# Nanobody substitutions against a DUF59 domain

The target is a DUF59 domain-containing protein from a Geodermatophilaceae bacterium, possibly a single domain of it: MTKPATLDEARNAKPALLAALAGDARVNGVGLGYDPAAGYLLKVNVTVPEAADVVPAVVAGVPVRTEVVGTIRPQ

The starting binder is a nanobody (VHH): EVQLQASGGGLVQAGGSLRLSCAASGSNFEVFLMAWYRQSPGKERELVAKSFDRVTRYADSVKGRFTISNDAAKNTVDLQMNSLKPEDTAVYYCNAIVFIISGGSATEVNVWGQGTQVTVSS

Here is the predicted structure of the unmutated complex.
Amino acid sequence: MTKPATLDEARNAKPALLAALAGDARVNGVGLGYDPAAGYLLKVNVTVPEAADVVPAVVAGVPVRTEVVGTIRPQ
Amino acid sequence: EVQLQASGGGLVQAGGSLRLSCAASGSNFEVFLMAWYRQSPGKERELVAKSFDRVTRYADSVKGRFTISNDAAKNTVDLQMNSLKPEDTAVYYCNAIVFIISGGSATEVNVWGQGTQVTVSS
Repeated sequence: MTKPATLDEARNAKPALLAALAGDARVNGVGLGYDPAAGYLLKVNVTVPEAADVVPAVVAGVPVRTEVVGTIRPQ
Repeated sequence: EVQLQASGGGLVQAGGSLRLSCAASGSNFEVFLMAWYRQSPGKERELVAKSFDRVTRYADSVKGRFTISNDAAKNTVDLQMNSLKPEDTAVYYCNAIVFIISGGSATEVNVWGQGTQVTVSS
């Protein structure tokens, strides 16, 4: 059985995911998330659904979820 | 400690091919990402290709001519360089992001190999 990821595990996995996704303009950002079943995880915000194809599903045992978000308008 | 050993550079005529290879060695580590960078005199180091998970990415200047591939069982990454041009002349560097596993936890380490010269003559 795989135990839920901890906050520290997610924080430690984030720089690697950022390095992998660096240079892709369709990636808006990477943040931390939480799910009761999976524990802590990484969330990748992308501008188009097709960008999900380049996002790893797991990094160092930490789940990664992809979310399509709209473009933030300047104020 | 994780170390990268690169090989395969040299001198080749324009239109020719070379294959670079890079191997990661050490204890209790997993490779997350492997990449090739290059640096020409007077220019900044630039990404040539990277591979992570089942994704590969290439610089626009090498798309269609270069192919990056990895072998997770051997912890190696190769760069097949075809249709070489004088503009490809540079020192090529292998790079890896690895997780070192100790006591049930993983530490991220960014590792660089020594450069290998690729020279393409016209």

The target site combines an alanine-rich helical stretch (N12 to L21), the loop after it (A22 to R26), and a segment from D53 to A60. Residues are numbered sequentially along each chain, without an antibody numbering scheme.

All structures and binding effects here come from computation, and none is an experimental measurement. Each step alters the template, meaning the best binder so far, and is compared with it.

## 1. K50->L/F52->I

In the binder's CDR2, K50 hydrogen-bonds to the target backbone at A19, A20 and A22, while F52 rests against target A20 and P56. What is the predicted impact of K50->L/F52->I on binding strength?

It falls sharply, and no reliable complex emerges. Leucine cannot make lysine's hydrogen bonds, and isoleucine offers less surface than phenylalanine. Either could be responsible.

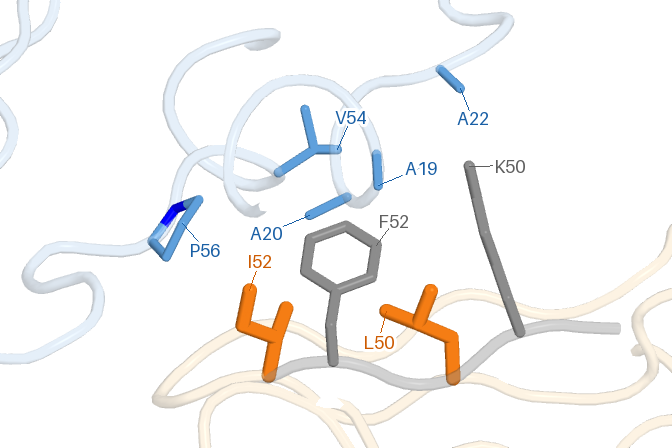
K50->L/F52->I near target A19, A20, A22 and P56, with old side chains gray, new ones orange and target residues blue. In every panel, a dashed line is a polar contact in that particular model; the text follows the consensus of the predictions, so the two can differ.

## 2. F52->Y/F99->Y

Binder F52 touches target A20 and P56, and F99 in CDR3 touches target A16, V59 and A60. Would the F52->Y/F99->Y variant be predicted to lose its grip?

Yes, its modelled grip loosens greatly, leaving its position uncertain. Each ring gains a hydroxyl, which can be costly to bury without a hydrogen-bond partner. This pair alone cannot show which position objects.

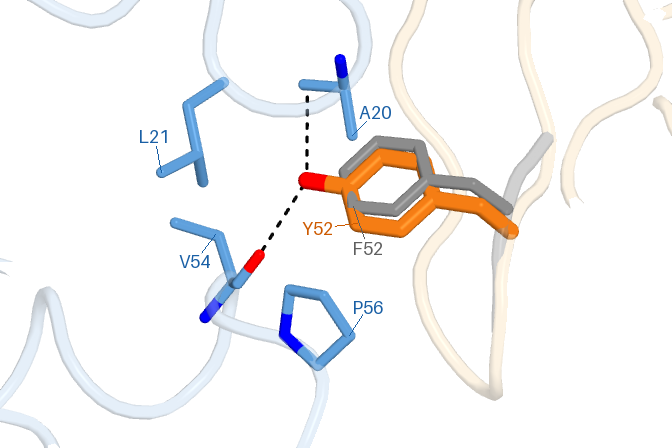
F52->Y beside target A20, L21, V54 and P56.

## 3. E108->S

CDR3 residue E108 lies against target P15 and A16 and hydrogen-bonds to the A16 backbone. Does E108->S weaken the modelled interaction?

No, the predicted interaction tightens, and this variant becomes the template. Serine only grazes target N12, P15 and A16. Binder R57 gains a hydrogen bond to the target's A22 backbone, while binder F32 loses touch with target P56. Removing a charged group from a largely nonpolar helix face may be worth more than the contacts surrendered.

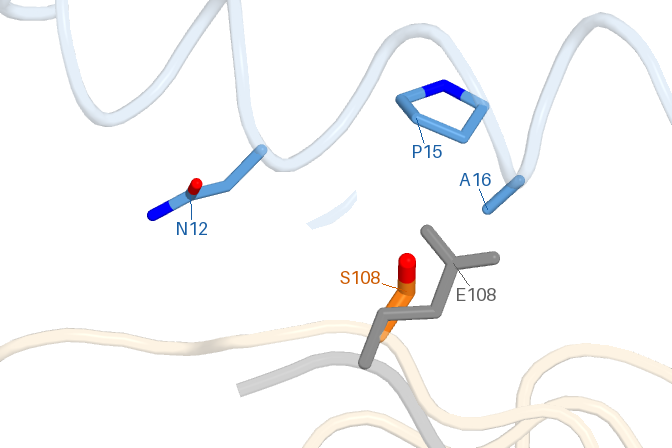
E108->S beside target N12, P15 and A16.

## 4. K50->F

Binder K50 still bonds to the backbone of target A19, A20 and A22. Is K50->F expected to increase affinity?

No, a large decrease is expected, with no dependable binding position. Carbonyls at the end of a helix lack their usual partners, and lysine's ammonium group suits them well. A phenyl ring cannot donate those hydrogen bonds, which probably explains the loss.

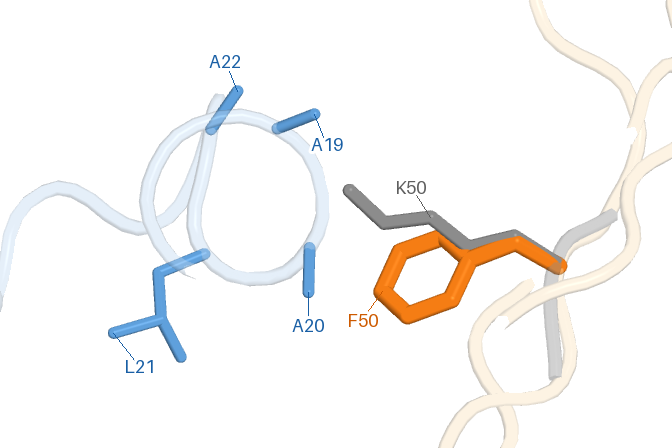
K50->F laid onto the template's pose, near target A19, A20, L21 and A22.

## 5. D53->I/A106->Q

Binder D53, in CDR2, contacts target P56. In CDR3, the backbone of A106 hydrogen-bonds to target N12. What does D53->I/A106->Q do to predicted binding?

It weakens it greatly. I53 still meets target P56, and Q106 reaches target A60 but lacks the N12 bond. Binder F52, R57 and F99 also lose contacts with target L21, A22 and A13, respectively. The scattered losses suggest that the binder sits differently, though neither substitution can be singled out.

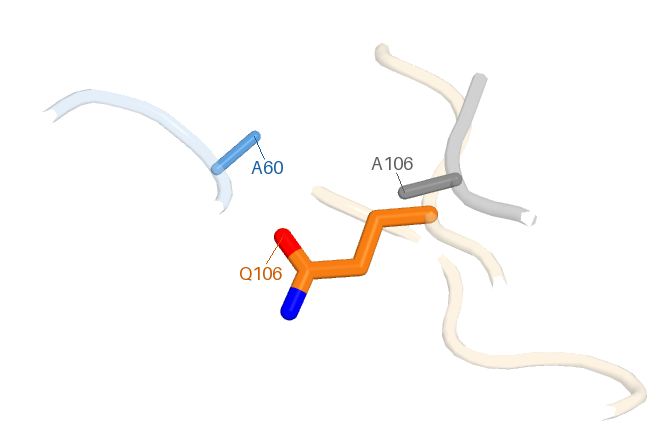
A106->Q beside target A60.

## 6. R57->N/I97->F

CDR2 residue R57 bonds to the target backbone at A22 and G23 and lies along G23 and D24. CDR3 residue I97 touches target A16 and A19. Will R57->N/I97->F let the binder engage more strongly in the model?

No, predicted engagement is far weaker, and the binder has no trustworthy placement. Asparagine lacks arginine's reach and charge near the acidic target D24, while phenylalanine may crowd the helix. Both are plausible causes.

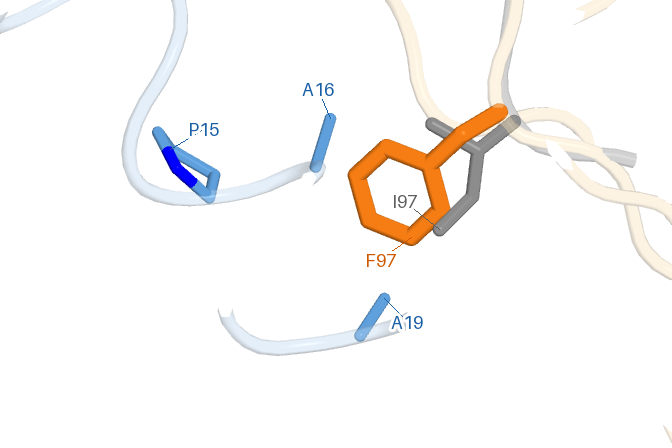
I97->F beside target P15, A16 and A19.

## 7. L33->S/R57->K

L33 in CDR1 covers target A20, and binder R57 engages the target's A22 to D24 loop. How does L33->S/R57->K affect computed binding strength?

It drops steeply, and the arrangement of the complex becomes uncertain. Serine gives up hydrophobic surface, and lysine keeps the charge but lacks arginine's broad hydrogen-bonding group. Their contributions cannot be separated.

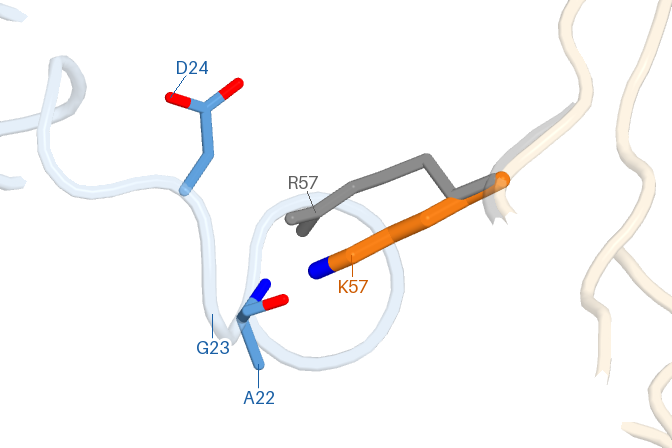
R57->K laid onto the template's pose, near target A22, G23 and D24.

## 8. V55->T/A106->K

Binder V55, in CDR2, touches target V54, and the binder's A106 backbone bonds to target N12. If V55->T/A106->K were made, would the modelled grip loosen?

No, it is predicted to tighten, and both substitutions enter the template. T55 keeps the contact with target V54, while K106 keeps the N12 bond and also reaches target A60. Threonine adds a hydroxyl to a valine-like shape, and lysine's long chain adds packing surface. Either or both may help.

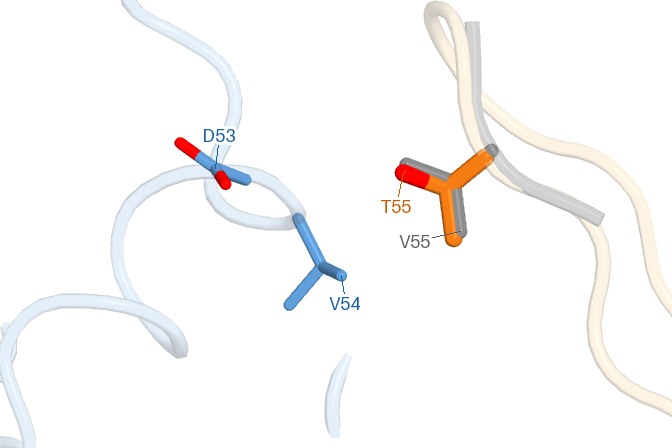
V55->T beside target D53 and V54.

## 9. D53->G

The binder's D53 sits against target P56. Does D53->G weaken the predicted interaction?

No, it is essentially unaffected in the model, and the template keeps D53. Glycine makes no lasting target contact, so the aspartate's contact with P56 appears to contribute little.

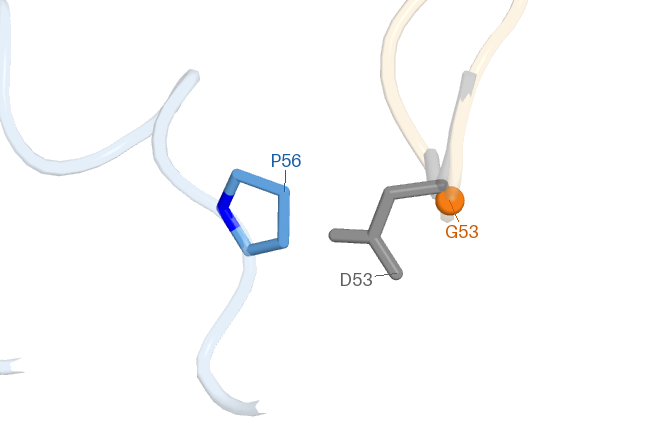
D53->G near target P56.

## 10. S108->P

In the current template, binder S108 hydrogen-bonds to the backbone of target N12. Is S108->P expected to raise affinity?

Yes, an increase is expected, and P108 joins the template. Proline lies against target N12 without the hydrogen bond. Its ring may steady CDR3 in a suitable shape while presenting a compact, uncharged surface to the helix.

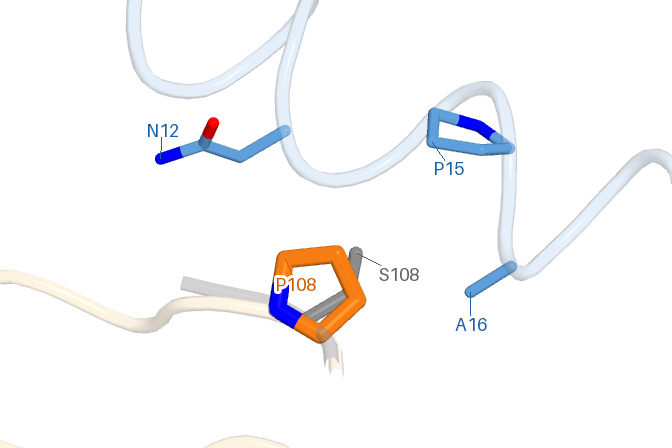
S108->P beside target N12, P15 and A16.

## 11. F32->W/R57->K

F32 in CDR1 nestles among target A16, L17, A20 and V59. Binder R57 now bonds to the target's G23 backbone and forms a salt bridge with target D24, against which it packs, close to the like-charged target R26. What does F32->W/R57->K do to modelled binding?

It is predicted to weaken it severely. W32 gains a hydrogen bond to the target's A16 backbone and touches P56, but loses L17. K57 keeps only the salt bridge. Binder F52 loses target L21, and binder T55 loses a hydrogen bond it makes to the target's V54 backbone in the template. The larger ring may disturb the fit, or lysine may hold the loop less well.

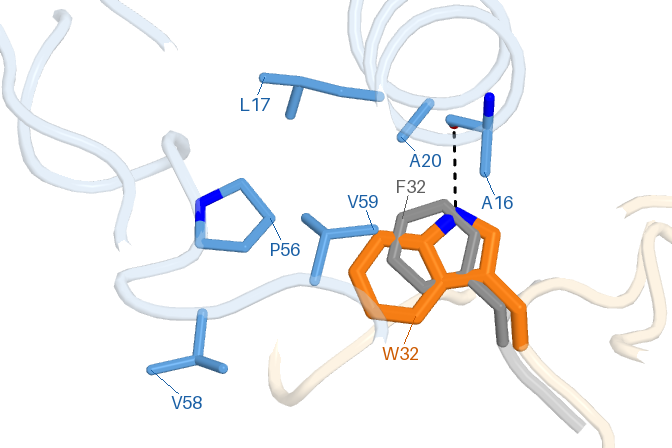
F32->W among target A16, L17, A20, P56 and V59.

## 12. K50->I

Binder K50 retains its bonds to the backbone of target A19, A20 and A22. Will K50->I give stronger predicted engagement?

No, the computed binding is much weaker. Isoleucine merely brushes target A20. Binder R57 picks up a bond to the A20 backbone but gives up its G23 bond and its packing against D24. As with leucine and phenylalanine, the likely problem is that a nonpolar side chain cannot satisfy the helix end.

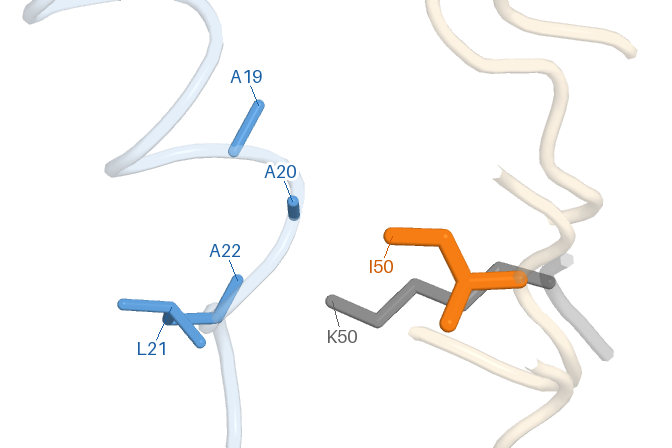
K50->I near target A19, A20, L21 and A22.

## 13. F52->Y

Binder F52 contacts target A20, L21 and P56. What impact does F52->Y alone have on predicted binding strength?

It stays about the same, so the template is unchanged. Tyrosine keeps target A20 and P56, loses L21 and bonds to the V54 backbone. Binder T55 loses its own bond to that backbone, and binder F32 regains target P56, so gains and losses seem to cancel. This points toward F99->Y as the trouble in step 2, although the template has changed since then.

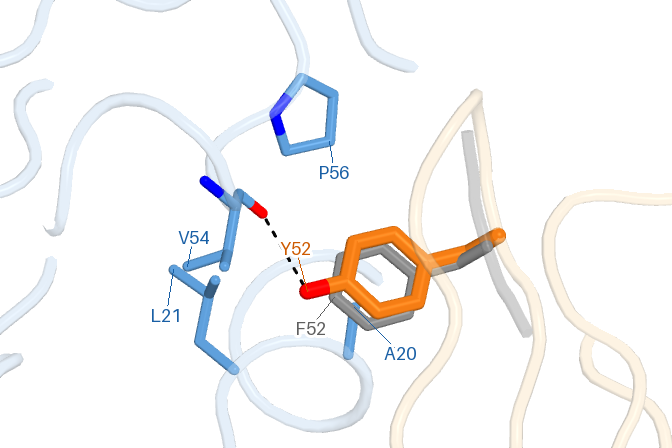
F52->Y beside target A20, L21, V54 and P56.

## 14. E30->V/D53->V

E30 in CDR1 makes only glancing contact with target A60, and binder D53 touches target P56. Would E30->V/D53->V loosen the modelled grip?

Yes, a looser grip is predicted, and the template stands. V30 has no persistent target contact, while V53 still touches P56. These contacts do not explain the decline. Both variants with a branched hydrophobic residue at binder position 53 fare worse, but each carries a second substitution.

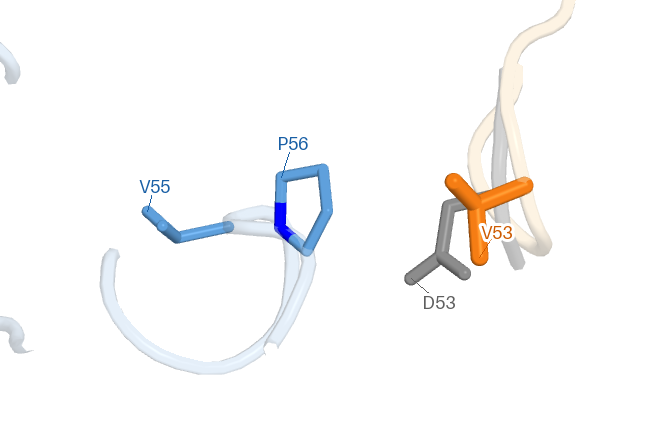
D53->V beside target V55 and P56.

## 15. T55->R

Binder T55 packs against target V54 and hydrogen-bonds to its backbone. Does T55->R weaken the computed interaction?

No, the prediction hardly changes, and T55 stays. Arginine still touches target V54 and bonds instead to the backbone of target D53 and V55. Meanwhile, binder F32 loses target L17 and binder F52 loses target L21. The new polar contacts may simply offset the lost packing.

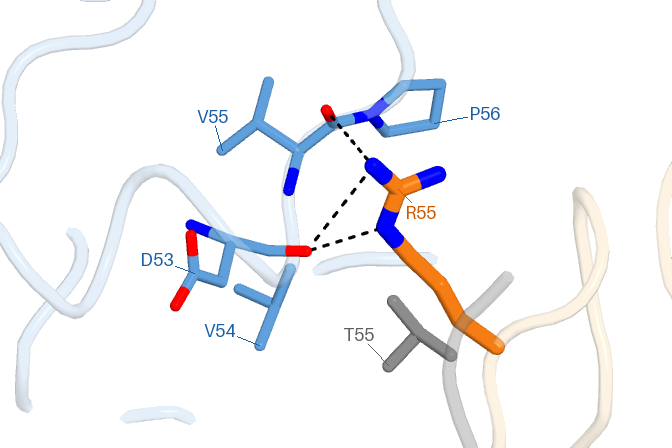
T55->R beside target D53, V54, V55 and P56.

## 16. F32->W/F52->L

Binder F32 touches target A16, L17, A20 and V59, and binder F52 touches target A20, L21 and P56. Is F32->W/F52->L expected to increase affinity?

No, a large decrease is expected, and the model finds no convincing complex. Enlarging one ring while removing its neighbor may spoil their shared fit around target A20, but neither substitution is tested alone.

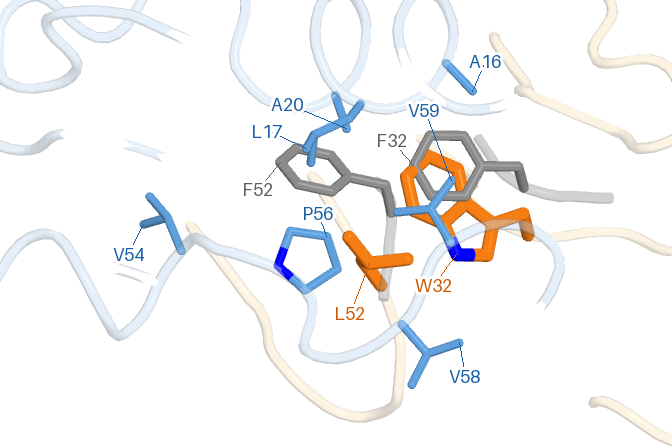
F32->W/F52->L among target A16, L17, A20, P56 and V59.

## The resulting binder

The best design overall is the template from step 10: EVQLQASGGGLVQAGGSLRLSCAASGSNFEVFLMAWYRQSPGKERELVAKSFDRTTRYADSVKGRFTISNDAAKNTVDLQMNSLKPEDTAVYYCNAIVFIISGGSKTPVNVWGQGTQVTVSS

It carries V55->T/A106->K/E108->P relative to the start. It is predicted to bind far better than the starting nanobody, and its interface is modelled with confidence.

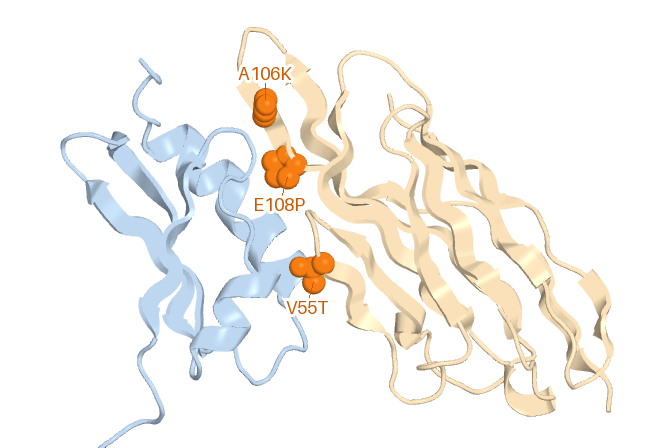
The whole final complex, with the target pale blue, the binder pale orange and side chains that differ from the start as orange spheres.

## What this target wants

The predictions favor a hydrophobic center formed by binder F32, L33, F52, I97 and F99, covering the target's helix from A13 to L21 together with P56, V59 and A60. Tyrosine is tolerated at binder position 52. Every other variant touching this cluster fares much worse, though always with two substitutions at once.

Beside that center, the predictions favor hydrogen-bond donors facing the target backbone. The clearest case is binder K50, at target A19, A20 and A22, where nonpolar replacements are best avoided. Arginine appears to suit binder position 57, facing target G23 and D24, although its replacements are never isolated.

At the edges, binder position 108 favors compact, uncharged residues near target N12, with proline ahead of serine and serine ahead of glutamate. T55 and K106 are favored as a pair, and arginine does about as well at 55. Binder position 53 tolerates glycine, and nothing suggests a benefit from making it more hydrophobic.